Side-chain changes in a minibinder against a nucleotidyl transferase domain protein

The target is a polymerase nucleotidyl transferase domain-containing protein from Actinomycetes: MERDTRTPSDEMLERVLRAADYRPSLPLADFASQISALAAKRGIERVRVFGSIVRGEDHFDSDIDLLVSPRPHVDLLDLALFAEEVRVMTGFPVDVVADTSDAPRVIDAAREAVGL

The starting design is a 65-residue minibinder: SEKSYNNLKAVFLEIADDYPKEEALSMLEWGKKNLLKYIKNPETAGISPKEIKELYKEIIAKVKQ

Predicted structure:
């Protein structure tokens, strides 16, 4: 989790985690079942991962990129709440993209996305 | 990975060299405990819990000499 104000202990934790190559793929794997359950609760039928995590290129400063399949009634607030819940759980920034658009970014994400 | 191991060792040695003995020991123990909280699975991590523990023991021994 990223903060506006940093303490000395926060700085030390960051140094050791960076040195150990801690990165989003690790907590994502640890919490995969819980994340799927959170998604289902919010009307999201499928959660996939794309971006640096799928390519094995993630590092400490990487985000978690999720491609989700929301039911028709799911709105932007639902997606934002889901993203925040995953952020709190994993400690990394989360970008949630719905698969309901023909935007080039969504199409490209869908091509590489892998199930959680 | 060898890179992750060497990077962590460098941070631990910096703590050992730059802080008074008792403070360094406290910081190293805290660092080890927190790393082990976050890094549990050797298959997906660049460094294993076993390697973290072994490195910690090595550096603690240097500080205590």
């Amino acid at each position: 989790m990223e903060r506006d104000t940093r303490t000395p202990s926060d700085e030390m934790l960051e140094r050791v985690l960076r040195a150990a190559d801690y990165r989003p793929s690790l907590p994502l794997a640890d919490f995969a079942s819980q994340i799927s359950a959170l998604a289902a609760k919010r009307g999201i039928e499928r959660v996939r991962v794309f971006g640096s995590i799928v390519r094995g290129e993630d590092h400490f400063d990487s985000d978690i990129d999720l491609l989700v399949s929301p039911r028709p009634h799911v709105d932007l607030l639902d997606l934002a709440l889901f993203a925040e819940e995953v952020r709190v759980m994993t400690g990394f920034p989360v970008d949630v993209v719905a698969d309901t658009s023909d935007a080039p970014r969504v199409i490209d994400a869908a091509r590489e996305a892998v199930g959680l | 990975s060898e890179k992750s191991y060497n990077n962590l060792k460098a941070v631990f040695l910096e703590i050992a060299d730059d802080y008074p003995k008792e403070e360094a020991l406290s910081m190293l123990e805290w660092g080890k405990k927190n790393l082990l909280k976050y890094i549990k699975n050797p298959e997906t991590a660049g460094i294993s819990p076993k390697e973290i523990k072994e490195l910690y023991k090595e550096i603690i021994a240097k500080v205590k000499q």

The site centres on a target helix with a hydrophobic face made of Met12, Leu13, Val16, Leu17, Ala19 and Ala20, followed by a loop carrying Asp21, Tyr22 and Arg23. The binder lays its first two helices and a loop over this surface. Binder Glu14 forms a salt bridge with target Arg15, and binder Thr44 makes a backbone hydrogen bond to target Arg23. All structures and binding effects here are computed, not measured. Each mutant is made from the best design so far and compared with it.

We begin with N7V in the binder's first helix, where Asn7 rests against target Ala19. By the model's reckoning, this mutant is a weaker binder than the starting design, so Asn7 stays. It cannot be placed reliably on the target, so contacts offer no explanation, though valine's branching near the backbone may suit the helix poorly.

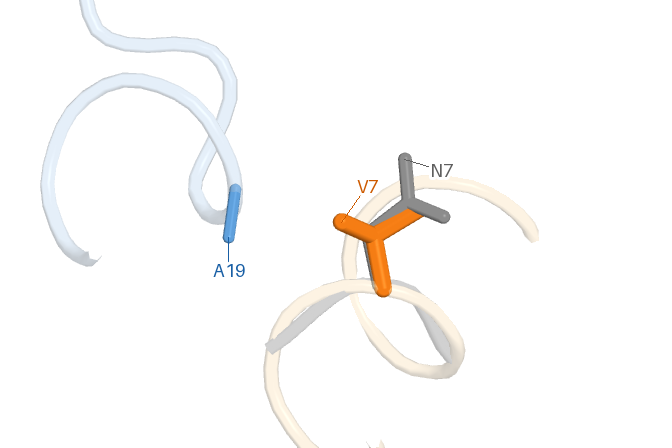
N7V laid onto the earlier design's pose, with the old side chain gray, the new one orange and target Ala19 blue. The close-ups each come from a single predicted structure, whose polar contacts are dashed; some don't hold up in repeat predictions, and the text doesn't count them.

I47K puts a charge in the binder's loop, where Ile47 touches target Ala20. The prediction is looser binding, and the change is dropped. Again the binding geometry is uncertain. A charged tip is plausibly a poor partner for alanine's methyl group.

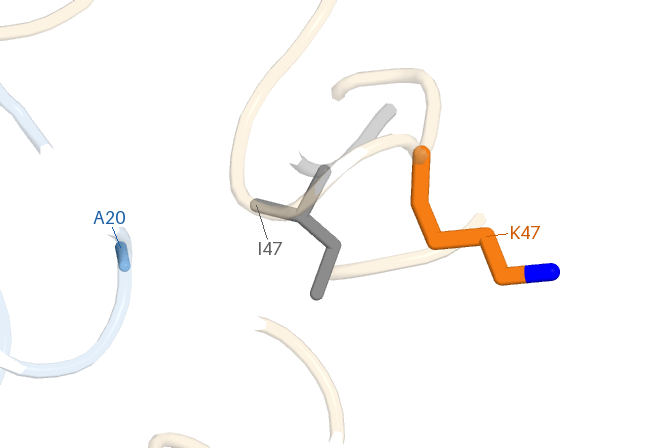
I47K beside target Ala20.

Y38R replaces a tyrosine in the second helix that lies against target Leu17 and Tyr22. It renders the binder more potent in the model and is carried forward. Arg38 keeps both partners and adds target Leu13, probably because its long, flexible chain can stretch across the patch. Elsewhere, binder Met27 gains target Met12, while binder Ala45 leaves target Leu26.

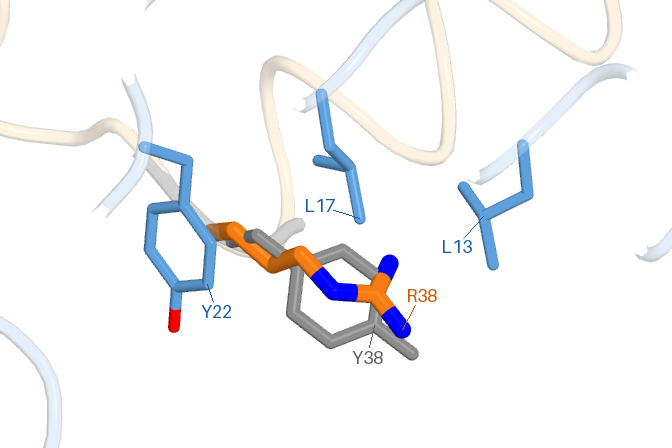
Y38R with target Leu13, Leu17 and Tyr22.

The binder is next altered by R38H, exchanging the arginine that spans target Leu13, Leu17 and Tyr22 for a compact ring. Its predicted grip loosens, so Arg38 remains. His38 holds the latter two but misses Leu13, suggesting that reach matters.

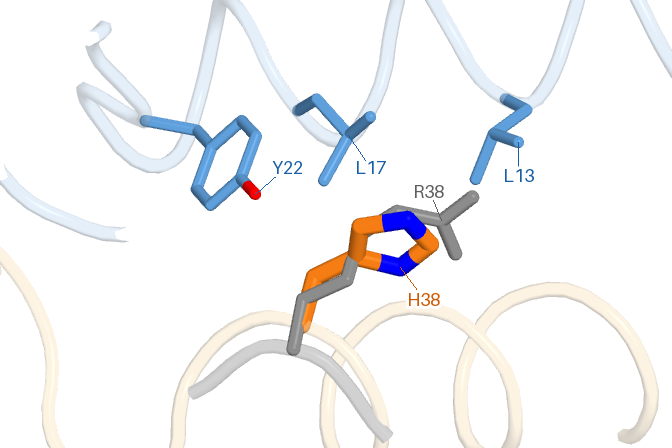
R38H with target Leu13, Leu17 and Tyr22.

R38L offers the same patch a purely hydrophobic side chain. In that event, affinity is expected to decrease, and the change is set aside. Leu38 meets only target Tyr22, and binder Leu35 loses target Leu17, although binder Ala45 regains target Leu26. Hydrophobicity alone apparently cannot replace arginine's length or charge.

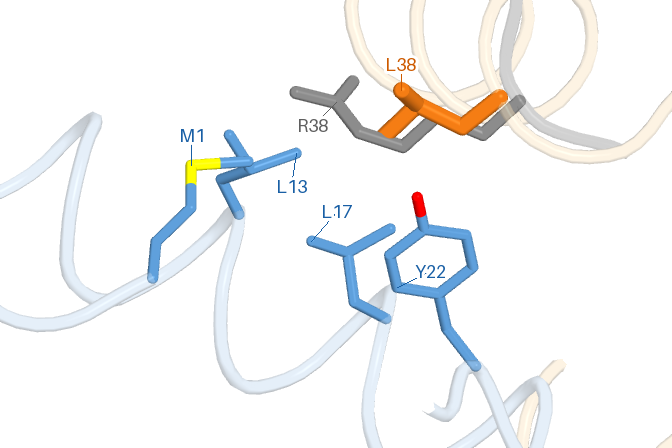
R38L with target Met1, Leu13, Leu17 and Tyr22.

Y19I changes a binder loop tyrosine that only grazes target Met12. The model rates this mutant about as good a binder as the best design so far, which keeps Tyr19. Ile19 makes no lasting contact with the target, and there was probably little to lose.

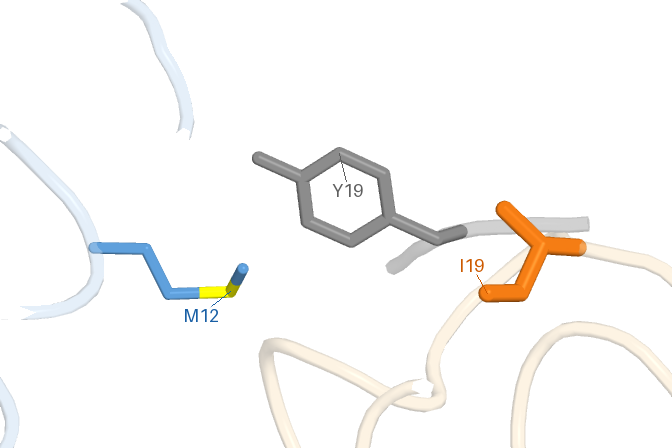
Y19I near target Met12.

N34Q lengthens a second-helix side chain that sits against target Leu13. The binder is predicted to hold the target more tightly, and Gln34 is adopted. It still touches Leu13, while binder Met27 and Leu35 lose target Met12 and Leu17, respectively. The contacts do not explain the gain; glutamine's greater preference for helices might.

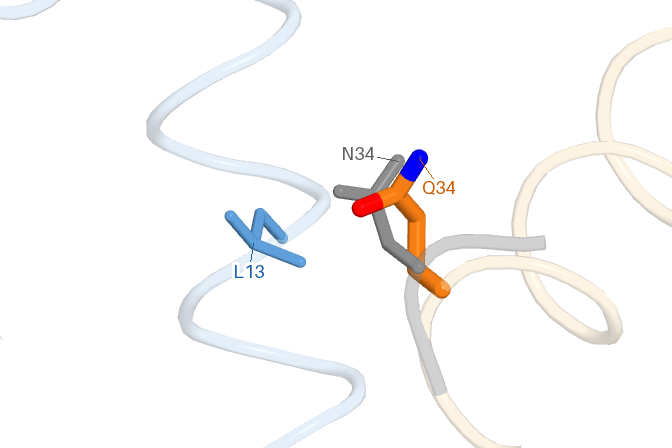
N34Q beside target Leu13.

W30M removes a large second-helix ring that covers target Met12 and Leu13. It leaves the binder's computed potency about the same, and Trp30 stays. Met30 finds no steady partner, and binder Ser4, Thr44 and Gly46 lose contacts too. However, binder Met27 and Leu35 recover target Met12 and Leu17, which may compensate.

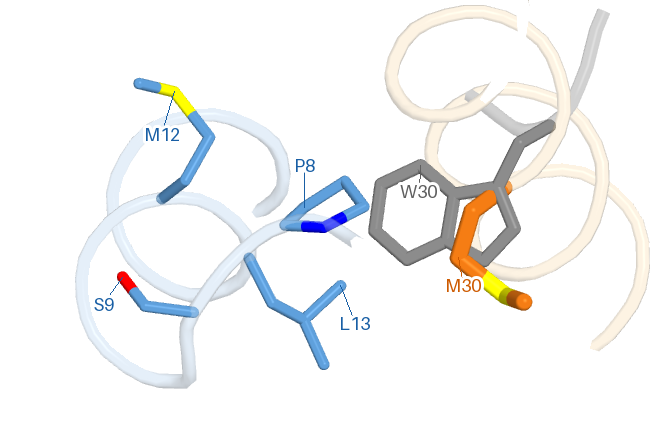
W30M with target Pro8, Ser9, Met12 and Leu13.

R38E reverses the charge of the binder residue lying across target Leu13, Leu17 and Tyr22. The modelled grip is greatly loosened, and the change is discarded. No dependable bound arrangement emerges. Glutamate is shorter than arginine, and its negative charge may also be unwelcome here.

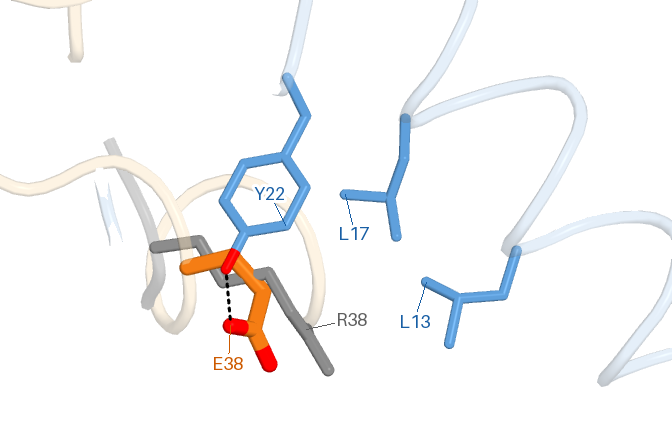
R38E with target Leu13, Leu17 and Tyr22.

With I47M, at the binder loop position touching target Ala20, predicted affinity stays about level, so Ile47 is retained. Met47 keeps that contact, and binder Leu35 regains target Leu17. Set beside the lysine mutant, this suggests that being nonpolar matters more here than exact shape.

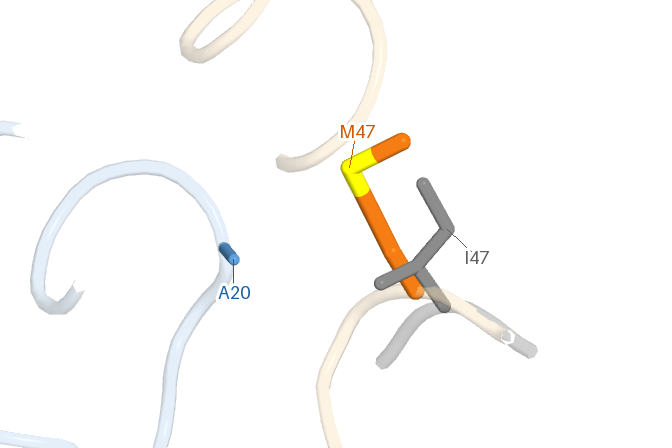
I47M beside target Ala20.

N7K returns to the first-helix asparagine next to target Ala19. By the model's estimate, the mutant binds about as well as the best design so far, and it is not taken up. Lys7 still meets Ala19. Unlike valine, asparagine and lysine have polar ends and no branch at the beta carbon, and either feature could explain the tolerance.

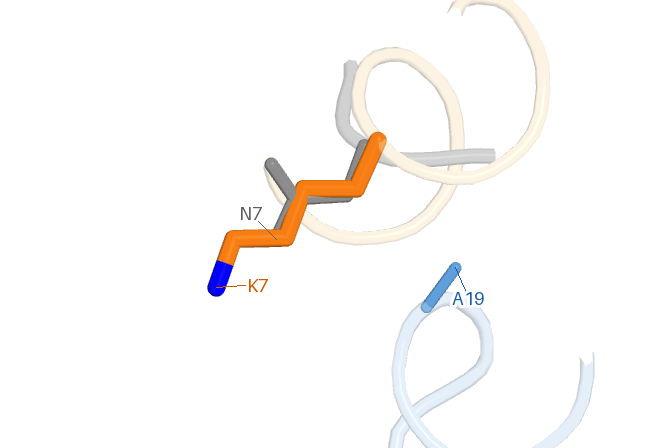
N7K beside target Ala19.

L35I reshapes a second-helix side chain that leans on target Val16. Binding is predicted to be much as before, and Leu35 stays. Ile35 keeps Val16, and both it and binder Ile39 reach target Ala20. Meanwhile binder Ser4 and Gly46 let go of that alanine, and binder Thr44 leaves target Leu26. Gains and losses seem to cancel.

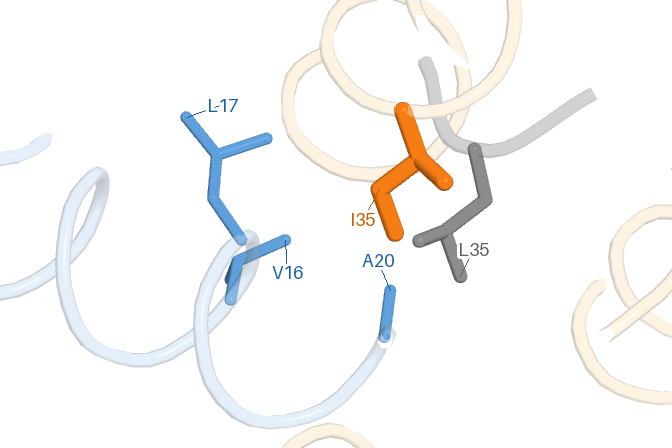
L35I with target Val16, Leu17 and Ala20.

G46K adds a side chain to the binder's loop, where Gly46 shares a backbone-to-backbone hydrogen bond with target Ala20. It makes the binder more potent in the prediction and is carried forward. Lys46 lies along target Asp21 and Arg23, forming a salt bridge with the aspartate. Binder Ile39 gains target Tyr22, while binder Thr44 loses target Leu26. The ion pair and added packing likely outweigh repulsion from nearby Arg23.

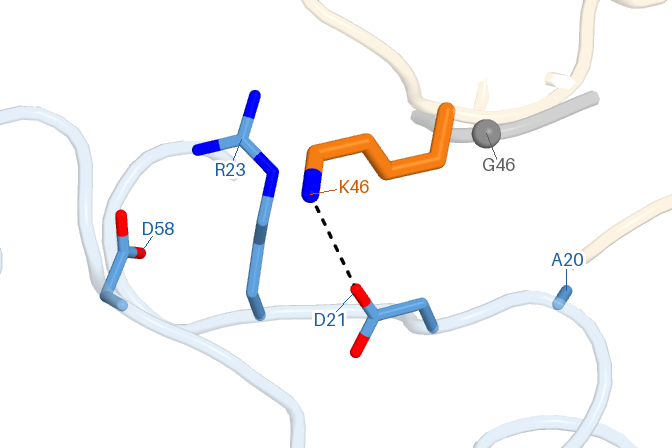
G46K with target Ala20, Asp21, Arg23 and Asp58.

The first helix is altered by L8K, at a leucine touching target Ala19. The computed grip becomes far looser, so Leu8 is kept. Lys8 reaches target Ala20 and forms a salt bridge with target Asp21, but the binder shifts, making new contacts while losing others, including that of binder Ile39 with target Tyr22. A salt bridge apparently cannot pay for disturbing the fit on the hydrophobic face.

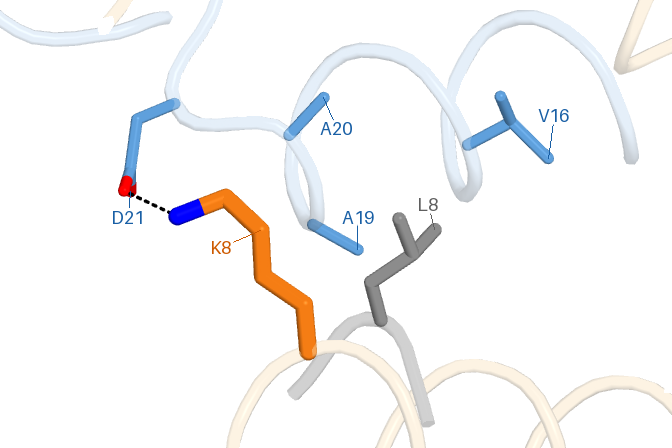
L8K with target Val16, Ala19, Ala20 and Asp21.

Q34I places a branched hydrocarbon where binder Gln34 meets target Leu13. Affinity is expected to fall sharply, and the change is rejected. Ile34 only brushes target Leu13 and Leu17, binder Arg38 loses Leu13, and binder Trp30 trades target Ser9 for Pro8. Branching near the backbone probably spoils the local packing.

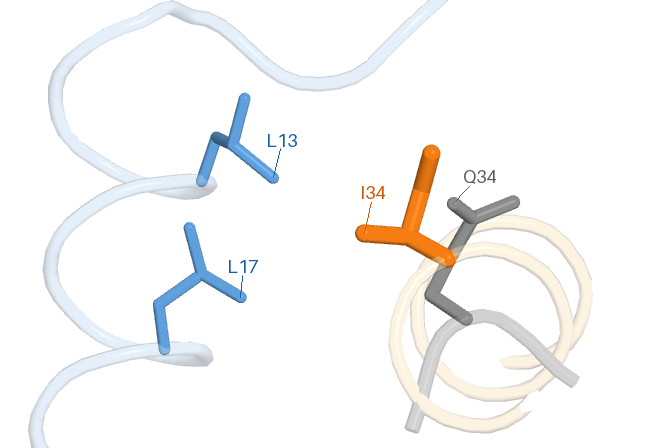
Q34I with target Leu13 and Leu17.

R38L is tried again, now alongside Gln34 and Lys46, with the arginine still spanning target Leu13, Leu17 and Tyr22. The model judges this mutant a far weaker binder, and Arg38 stays. Leu38 holds Leu17 and Tyr22 this time, and binder Leu35 also gains Leu17. Yet Leu38 again misses Leu13, consistent with a need for length or positive charge.

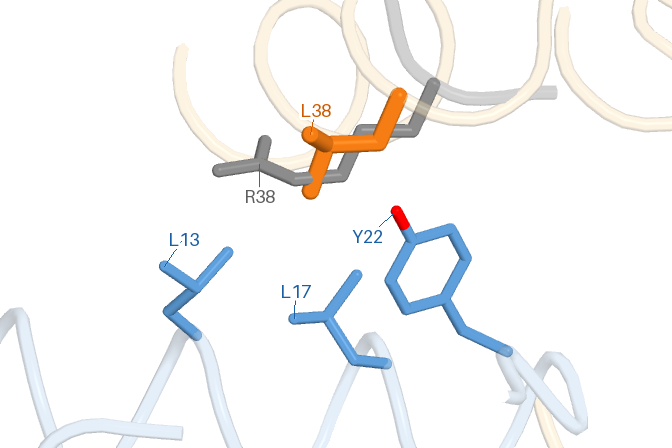
R38L with target Leu13, Leu17 and Tyr22.

G31N and Q34E come together in the second helix, where Gly31 hardly reaches target Val16 and Gln34 rests on target Leu13. The pair is predicted to tighten binding, and both are kept. Asn31 now sits against Val16, as does binder Phe12, and Glu34 retains Leu13. Binder Leu8 loses target Ala19, and binder Trp30 loses target Ser9 and Met12. Filling the space over Val16 may help, but neither change can be credited alone.

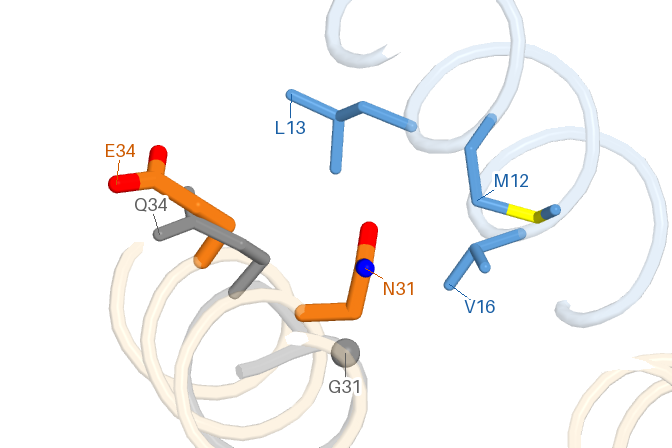
G31N and Q34E with target Met12, Leu13 and Val16.

L8P and Y19R change binder Leu8, now only skimming target Val16 and Ala19, and binder Tyr19, which grazes target Met12. Together they render the binder far less potent in the model and are dropped. The mutant has no trustworthy placement on the target. Proline may disrupt the first helix, but its effect cannot be separated from the arginine's.

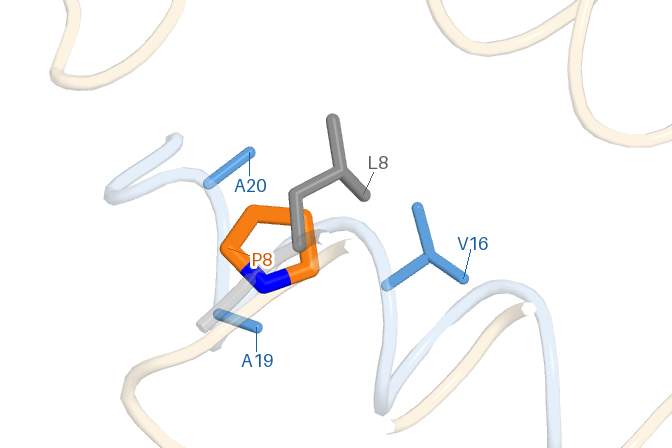
L8P with target Val16, Ala19 and Ala20.

The best design overall carries G31N, N34E, Y38R and G46K. It is predicted to bind far better than the start, through a confidently modelled interface: SEKSYNNLKAVFLEIADDYPKEEALSMLEWNKKELLKRIKNPETAKISPKEIKELYKEIIAKVKQ

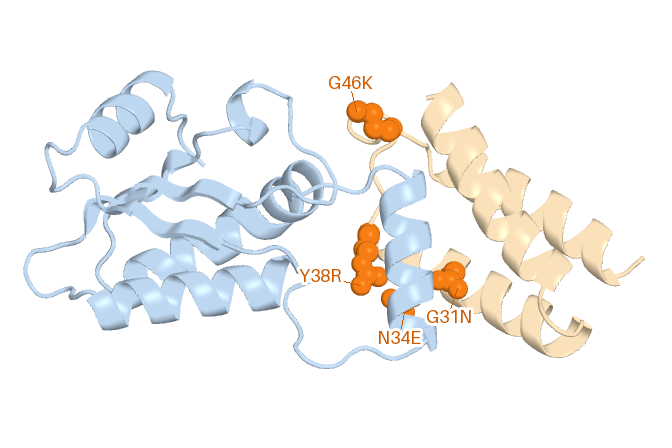
The final complex, with the target pale blue, the binder pale orange and the side chains that differ from the start as orange spheres.

The predictions favor a binder that covers the target's hydrophobic helix. Binder Ile15 and Met27 cover Met12, binder Trp30 and Glu34 cover Leu13, and binder Phe12, Asn31 and Leu35 surround Val16. Binder position 38, which ends up against target Leu17 and Tyr22, prefers arginine to every alternative tried. Position 34 favors a longer polar side chain, either glutamine or glutamate paired with Asn31. In the binder's loop, lysine at 46 suits target Asp21, and a nonpolar residue at 47 suits target Ala20. The polar links from binder Glu14 and Thr44 persist, though neither is tested.

The same predictions argue against shorter or acidic residues at binder position 38, valine at 7, isoleucine at 34, lysine at 8 or 47, and proline at 8 combined with arginine at 19. Even on this hydrophobic face, they often favor a long side chain with a polar tip over a shorter, greasier one.